The target is a DUF218 domain-containing protein from Exiguobacterium.

Target sequence: MRKNATGTYRFVIILGAKVNGTRPSRALRHRIDVAAAYAKAHPHVELIATGGQGPDEGMAEARVIERELMAQGIDATRIHVEATSTSTIENFEHSRLFWDGASGVTIVTNDFHVPRARLIARLYFQLKSDALYAPTPPLAKGRYLIREVLAYVKLLGRYVFMKEKN

Starting binder sequence: MELSKEEVENILRILFELSAPYVEDGTFANSPYTPDRDSGLDPEEFEESKREFLELYEEYKREQQ

Backbone model:
Amino acid sequence: MRKNATGTYRFVIILGAKVNGTRPSRALRHRIDVAAAYAKAHPHVELIATGGQGPDEGMAEARVIERELMAQGIDATRIHVEATSTSTIENFEHSRLFWDGASGVTIVTNDFHVPRARLIARLYFQLKSDALYAPTPPLAKGRYLIREVLAYVKLLGRYVFMKEKN
Amino acid sequence: MELSKEEVENILRILFELSAPYVEDGTFANSPYTPDRDSGLDPEEFEESKREFLELYEEYKREQQ
């Protein structure tokens, strides 16, 4: 059973996703929508928008997230921007200045990605988390699943294909 | 933090079950590389991970006999 976060942590980290020109993809739109609703329901949370600008994007993903959160009425003082990351690991690494020392964070990403995002936070950053599960666009489910599986193979490679820890 | 052997095995089992329809219909094997910032895989890593997973999947299916 998937359980959305309930307001435990101060910081909400919104993982970046594809931007088409300057507009969020459907996947990113869903992440923004669940994050905005959560922030409205929990006035104490602060939002960390993450994601840089890919070569085929018109602006940084974090800047699109920031703009869209403000358009939904979230106060700009509650929004922090990390606009240089190019991967999930970097989303956490490059936003660390904002969440460092926190007891845990709420991660916002698409439902298929939540388990791996939380695992990365745990393994690389010793960071406790809960999550908000944004729906994955139905037409893209197969593609997202395959990509997640392959990302897991890479992540787990040292545990599956190496017999001892170094 | 580290993963236990049990955690790794459980994750893999879930991945096999979720991917089964796409592996069985050929979609997984035929999936093309596209850049993906969530995964961070380059084309060589993508194809290597695909080959490795499919080998593990075949072994998993045999063990279900």

Every structure and binding effect described here is a computed prediction, and nothing has been measured.

## Step 1: K50F

K50, in the binder's second helix, rests against the target's L150. Benchmarked against the starting design, the K50F variant ranks far lower for predicted binding. It has no reliable modelled pose, so its contacts are unknown. Phenylalanine might seem a natural partner for leucine, but a rigid ring may not fit where lysine's flexible chain does.

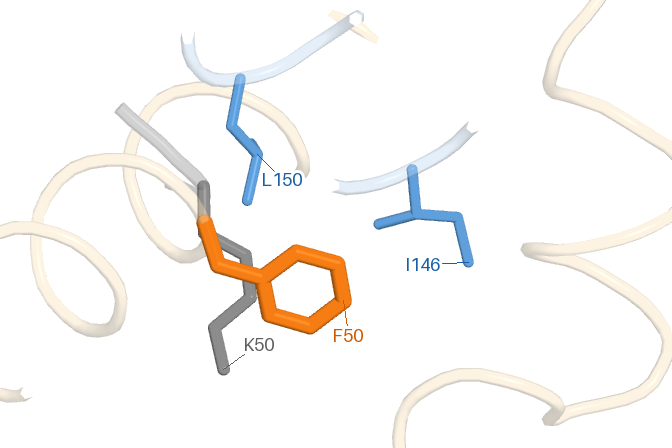
K50F near target I146 and L150, with the old side chain in gray, the new one in orange and target residues in blue. Each close-up shows one of several predicted models, with close polar atoms joined by dashes; the text counts only contacts that most of the models share.

## Step 2: R37T

The binder's loop residue R37 forms salt bridges with target E57 and E61, touches T86 and hydrogen-bonds to the backbone of S85. Within the binder, the R37T change increases predicted affinity, and this variant becomes the working design.

T37 gives up the salt bridges but hydrogen-bonds to E61, lies against T86 and S87, and makes a backbone-to-backbone hydrogen bond with T88. The shorter side chain probably lets the loop settle closer to the target.

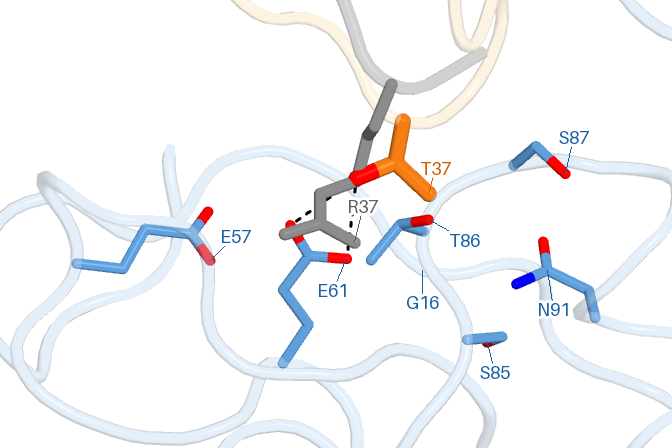
R37T among target residues including E57, E61, S85, T86 and S87.

## Step 3: E52Q

E52, in the binder's second helix, only grazes target V153. Removing its charge with E52Q leaves predicted binding about as it is, and the mutation is not kept. Q52 makes the same glancing contact, which suggests that the negative charge contributes little here.

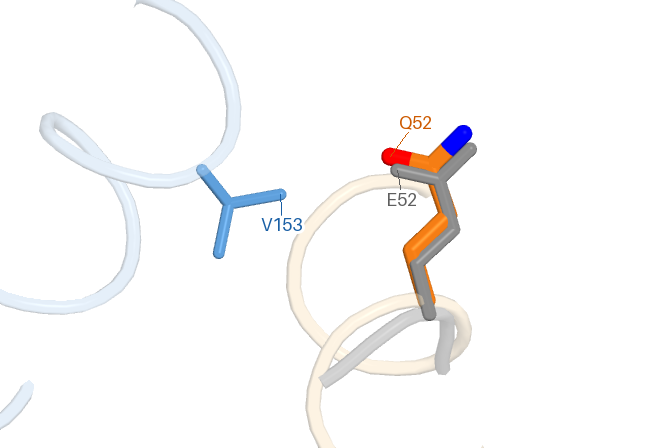
E52Q beside target V153.

## Step 4: L12Y

L12, in the binder's first helix, leans on target L156. Against the working design, the L12Y variant ranks about equally for predicted binding, so leucine stays. Y12 also meets L156, and the binder's L3 picks up a contact with target L119. There seems to be room for a ring, but little reward for it.

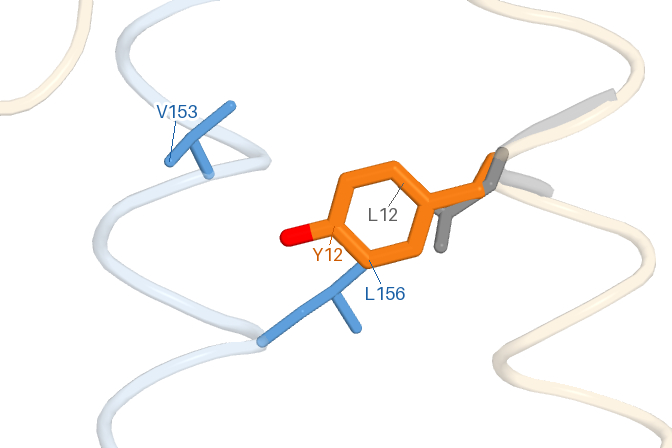
L12Y with target V153 and L156.

## Step 5: K50E

This mutation reverses the charge of the binder's K50, which lies against target L150. K50E sharply decreases predicted affinity, and no dependable pose emerges.

Both an aromatic and an acidic replacement now fare badly, so lysine's pairing of a long hydrocarbon stem with a positive tip may matter. The L150 contact alone does not explain such sensitivity.

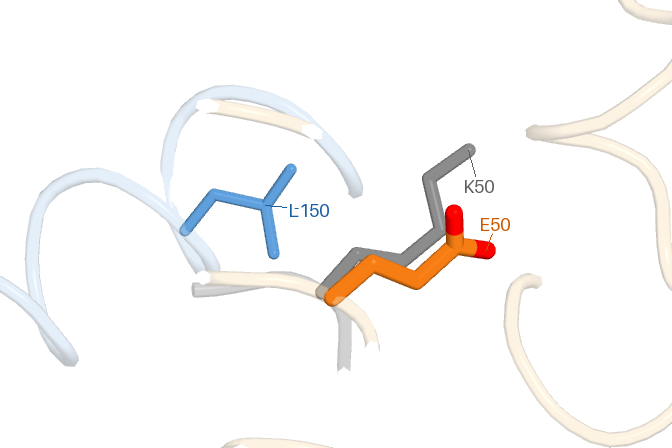
K50E overlaid on the earlier design's pose, next to target L150.

## Step 6: L3Y

Near the binder's N-terminus, L3 nestles against target L123 and Y159. Enlarging it with L3Y greatly weakens predicted binding.

Y3 keeps both partners, reaches L156 and adds a backbone hydrogen bond to Y159, so the contacts do not account for the loss. Possibly the ring fits only by shifting its surroundings. More contacts need not mean a better design.

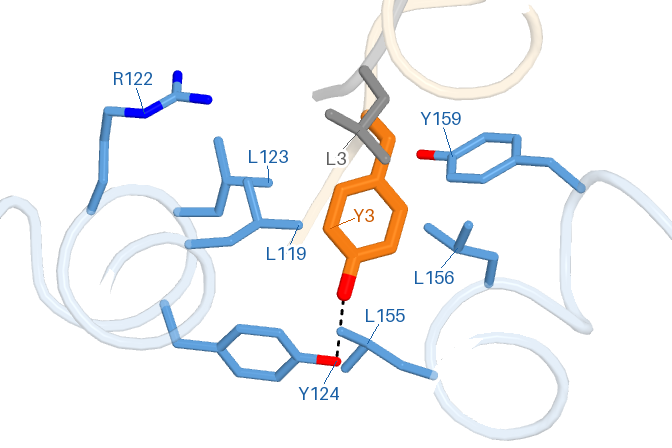
L3Y among target residues including L119, L123, L156 and Y159.

## Step 7: S49N

S49, in the binder's second helix, touches target L150 and V153. Benchmarked against the working design, the S49N variant ranks higher for predicted binding. It is carried forward, giving R37T + S49N.

N49 keeps both contacts and adds a hydrogen bond to the backbone of L150, probably because its amide reaches farther than serine's hydroxyl. Other contacts shift too, including a new hydrogen bond from binder D38 to target H113, so the gain may not be entirely local.

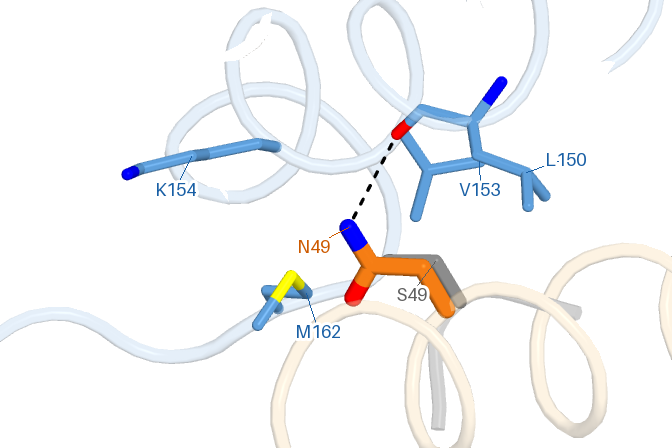
S49N with target L150, V153, K154 and M162.

## Step 8: F53Y

One helical turn along, the binder's F53 covers target V149 and V153. The F53Y change decreases predicted affinity, and phenylalanine stays. Y53 touches the same valines, so the likely cost is the added hydroxyl, a polar group that is hard to satisfy on a hydrophobic surface.

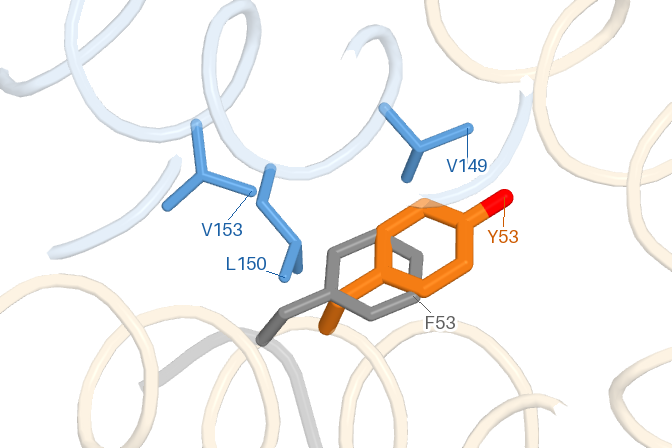
F53Y over target V149, L150 and V153.

## Step 9: F28L

From the binder's long loop, F28 spans target I146, V149 and L150. Trimming the ring with F28L greatly weakens predicted binding, and the model cannot place the binder with confidence. Leucine is still hydrophobic, but it is probably too small to cover the patch that the broad ring does.

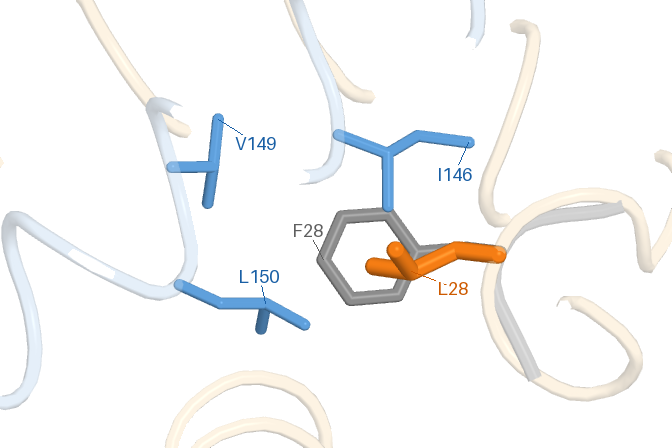
F28L overlaid on the earlier design's pose, with target I146, V149 and L150.

## Step 10: T34E

The binder's loop residue T34 hydrogen-bonds to target R147. Compared with the working design, the T34E variant ranks lower for predicted binding and is dropped.

E34 forms salt bridges with R143 and R147, but the hydrogen bond between binder D38 and target H113 disappears. Exposed charge pairs compete with water and may not repay a disturbance to the loop. As in step 2, the predictions prefer threonine to a residue that makes salt bridges.

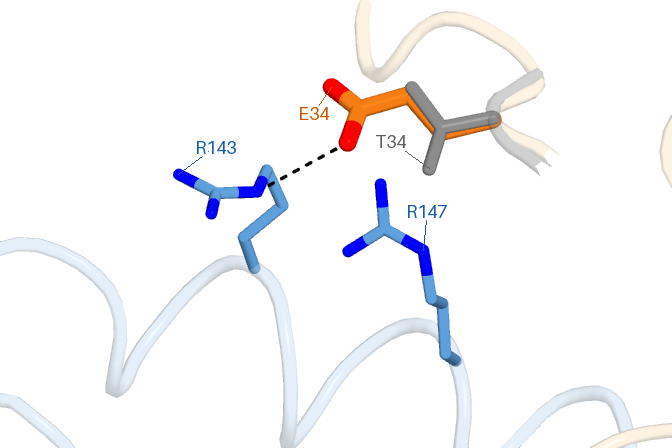
T34E with target R143 and R147.

## Step 11: Y22L

Y22, in the binder's first helix, lies over target G142 and L145. The Y22L change sharply decreases predicted affinity. L22 loses both contacts and meets I146 instead. Glycine has no side chain, so it leaves a shallow space that a flat ring probably fills better than a branched leucine.

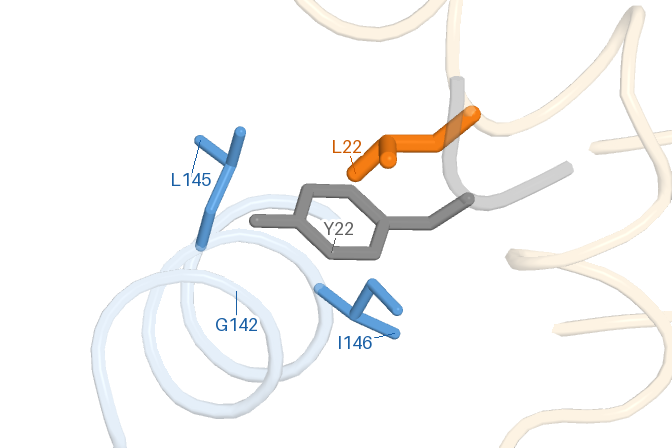
Y22L near target G142, L145 and I146.

## Step 12: L15I

Also in the binder's first helix, L15 sits against target V149 and Y152. Swapping it for its isomer with L15I greatly weakens predicted binding and leaves the pose uncertain. Size and hydrophobicity hardly change, which points to shape. Isoleucine branches closer to the backbone, where it may crowd its neighbours, and it is also less favorable in a helix.

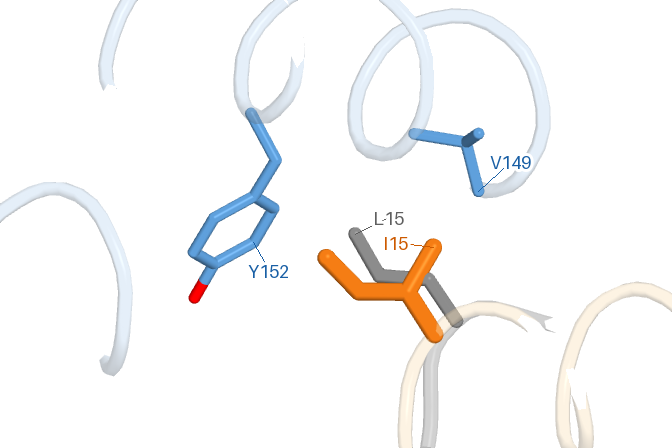
L15I with target V149 and Y152.

## Step 13: F53M

Methionine replaces the binder's F53, the ring over target V149 and V153. Set beside the working design, the F53M variant ranks far lower for predicted binding, with no trustworthy pose. Since tyrosine costs less, a rigid aromatic face seems to matter here, beyond hydrophobicity alone.

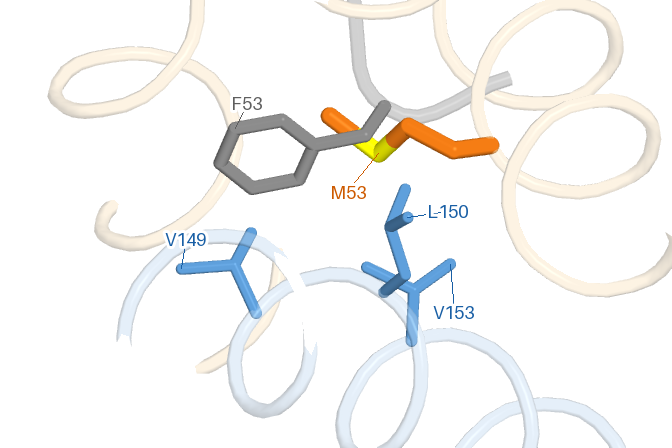
F53M near target V149, L150 and V153.

## Step 14: L3N

In the working design, the binder's L3 touches target L119, L123 and Y159. The L3N change causes a large drop in predicted affinity.

N3 has no lasting contact with the target. Its neighbour S4 now hydrogen-bonds to Y159, but evidently does not compensate. Taken with L3Y, this suggests a site suited to a medium-sized, fully nonpolar side chain.

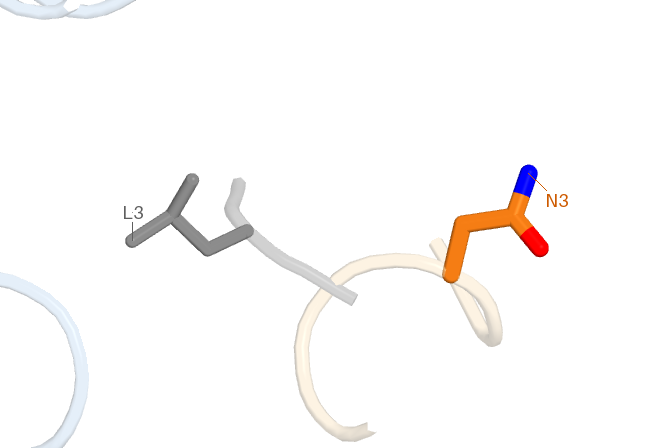
L3N, with the previous binder superimposed on the new pose.

## Step 15: E52R

The binder's E52 now brushes target V153 and F161. Reversing its charge with E52R leaves predicted binding essentially unchanged, and the working design keeps glutamate.

R52 makes fuller contact with F161, while contacts elsewhere come and go. Negative, neutral and positive residues all perform similarly here, as expected of a position on the rim of the interface.

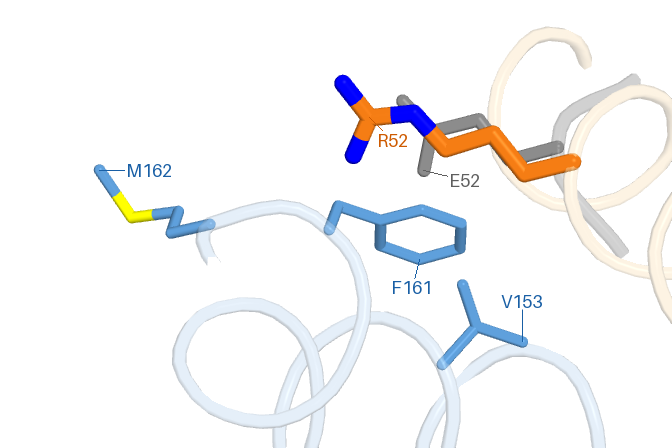
E52R with target V153, F161 and M162.

## Step 16: E7Q

E7, early in the binder's first helix, forms a salt bridge with target R122. Benchmarked against the working design, the E7Q variant ranks far lower for predicted binding, and its placement is unresolved.

Glutamine keeps nearly the same shape, so the lost charge is the likely cause. The same swap makes little difference at position 52, where glutamate has no charged partner on the target.

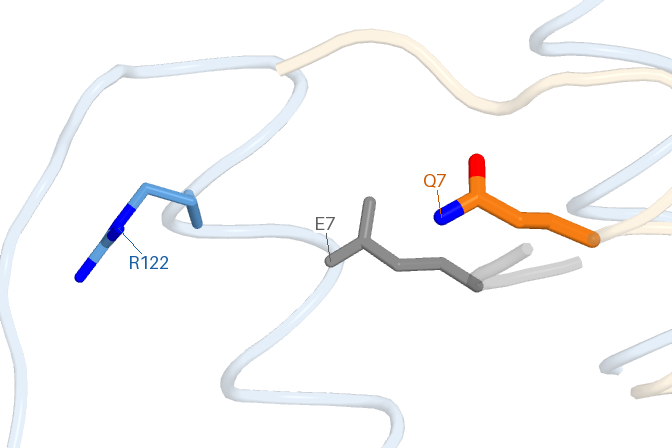
E7Q beside target R122.

## Step 17: Y22E

Here an acid replaces the binder's Y22, which covers target G142 and L145. The Y22E change steeply decreases predicted affinity and yields no convincing pose. Like leucine, glutamate lacks the ring that seems to suit this surface, and it would also bring a charge up to a nonpolar patch.

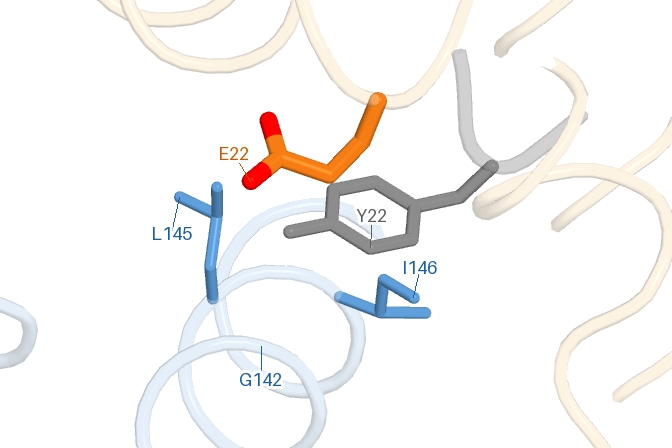
Y22E near target G142, L145 and I146.

## Step 18: F53R

The binder's F53 lies across target V149 and V153. Introducing a positive charge with F53R greatly weakens predicted binding, and the model finds no secure placement. The valines offer nothing to balance that charge. All the replacements tried here point to a preference for a plain, nonpolar ring.

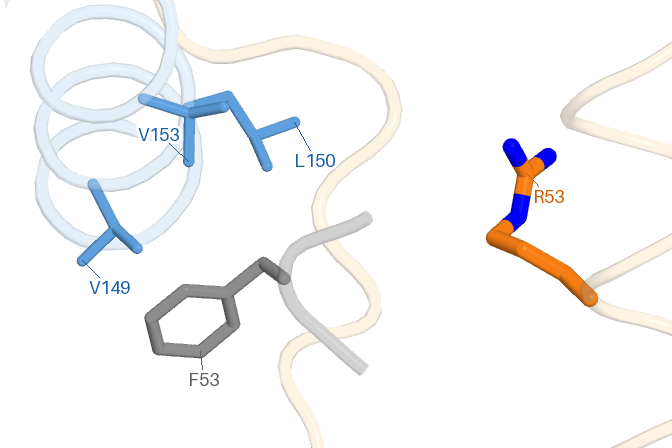
F53R overlaid on the earlier design's pose, with target V149, L150 and V153.

## What this target wants

The best design is R37T + S49N. It ranks above the starting design for predicted binding, and its interface is modelled with confidence.

Final binder sequence: MELSKEEVENILRILFELSAPYVEDGTFANSPYTPDTDSGLDPEEFEENKREFLELYEEYKREQQ

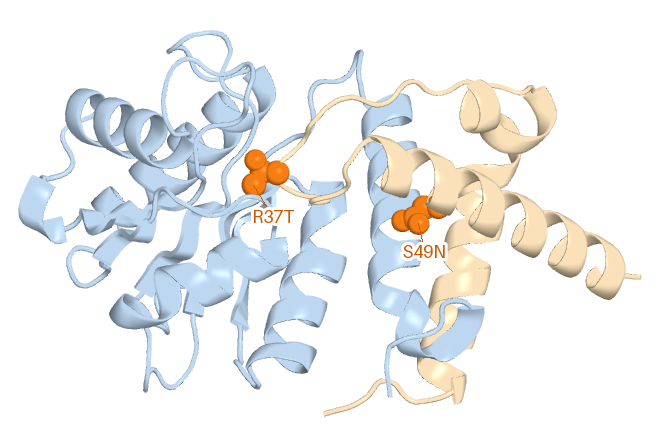
The final complex, with the target in pale blue, the binder in pale orange and the side chains that differ from the start as orange spheres.

The predictions favor closely fitted hydrophobic coverage of the target helix that runs from G142 to F161. On the binder, that means aromatic rings at Y22 (over G142 and L145), F28 (over I146, V149 and L150) and F53 (over V149 and V153). It also means leucine at position 15, against V149 and Y152, and at position 3, against L119, L123 and Y159. Even conservative replacements in this group are predicted to cost binding.

Around that core, the predictions favor compact hydrogen-bonding residues in the binder: T34 for target R147, T37 for E61 and the nearby loop, and N49 for the backbone of L150. They also favor keeping the binder's E7 opposite R122 and its K50 beside L150. Binder D38 contacts target R31, T88, H113 and R116, but is never mutated, so its importance is untested. Position 52 tolerates the changes tried, and position 12 accepts tyrosine.

The predictions argue against removing the rings, putting polar groups on the hydrophobic patches, or choosing a mutation simply because it adds contacts or salt bridges.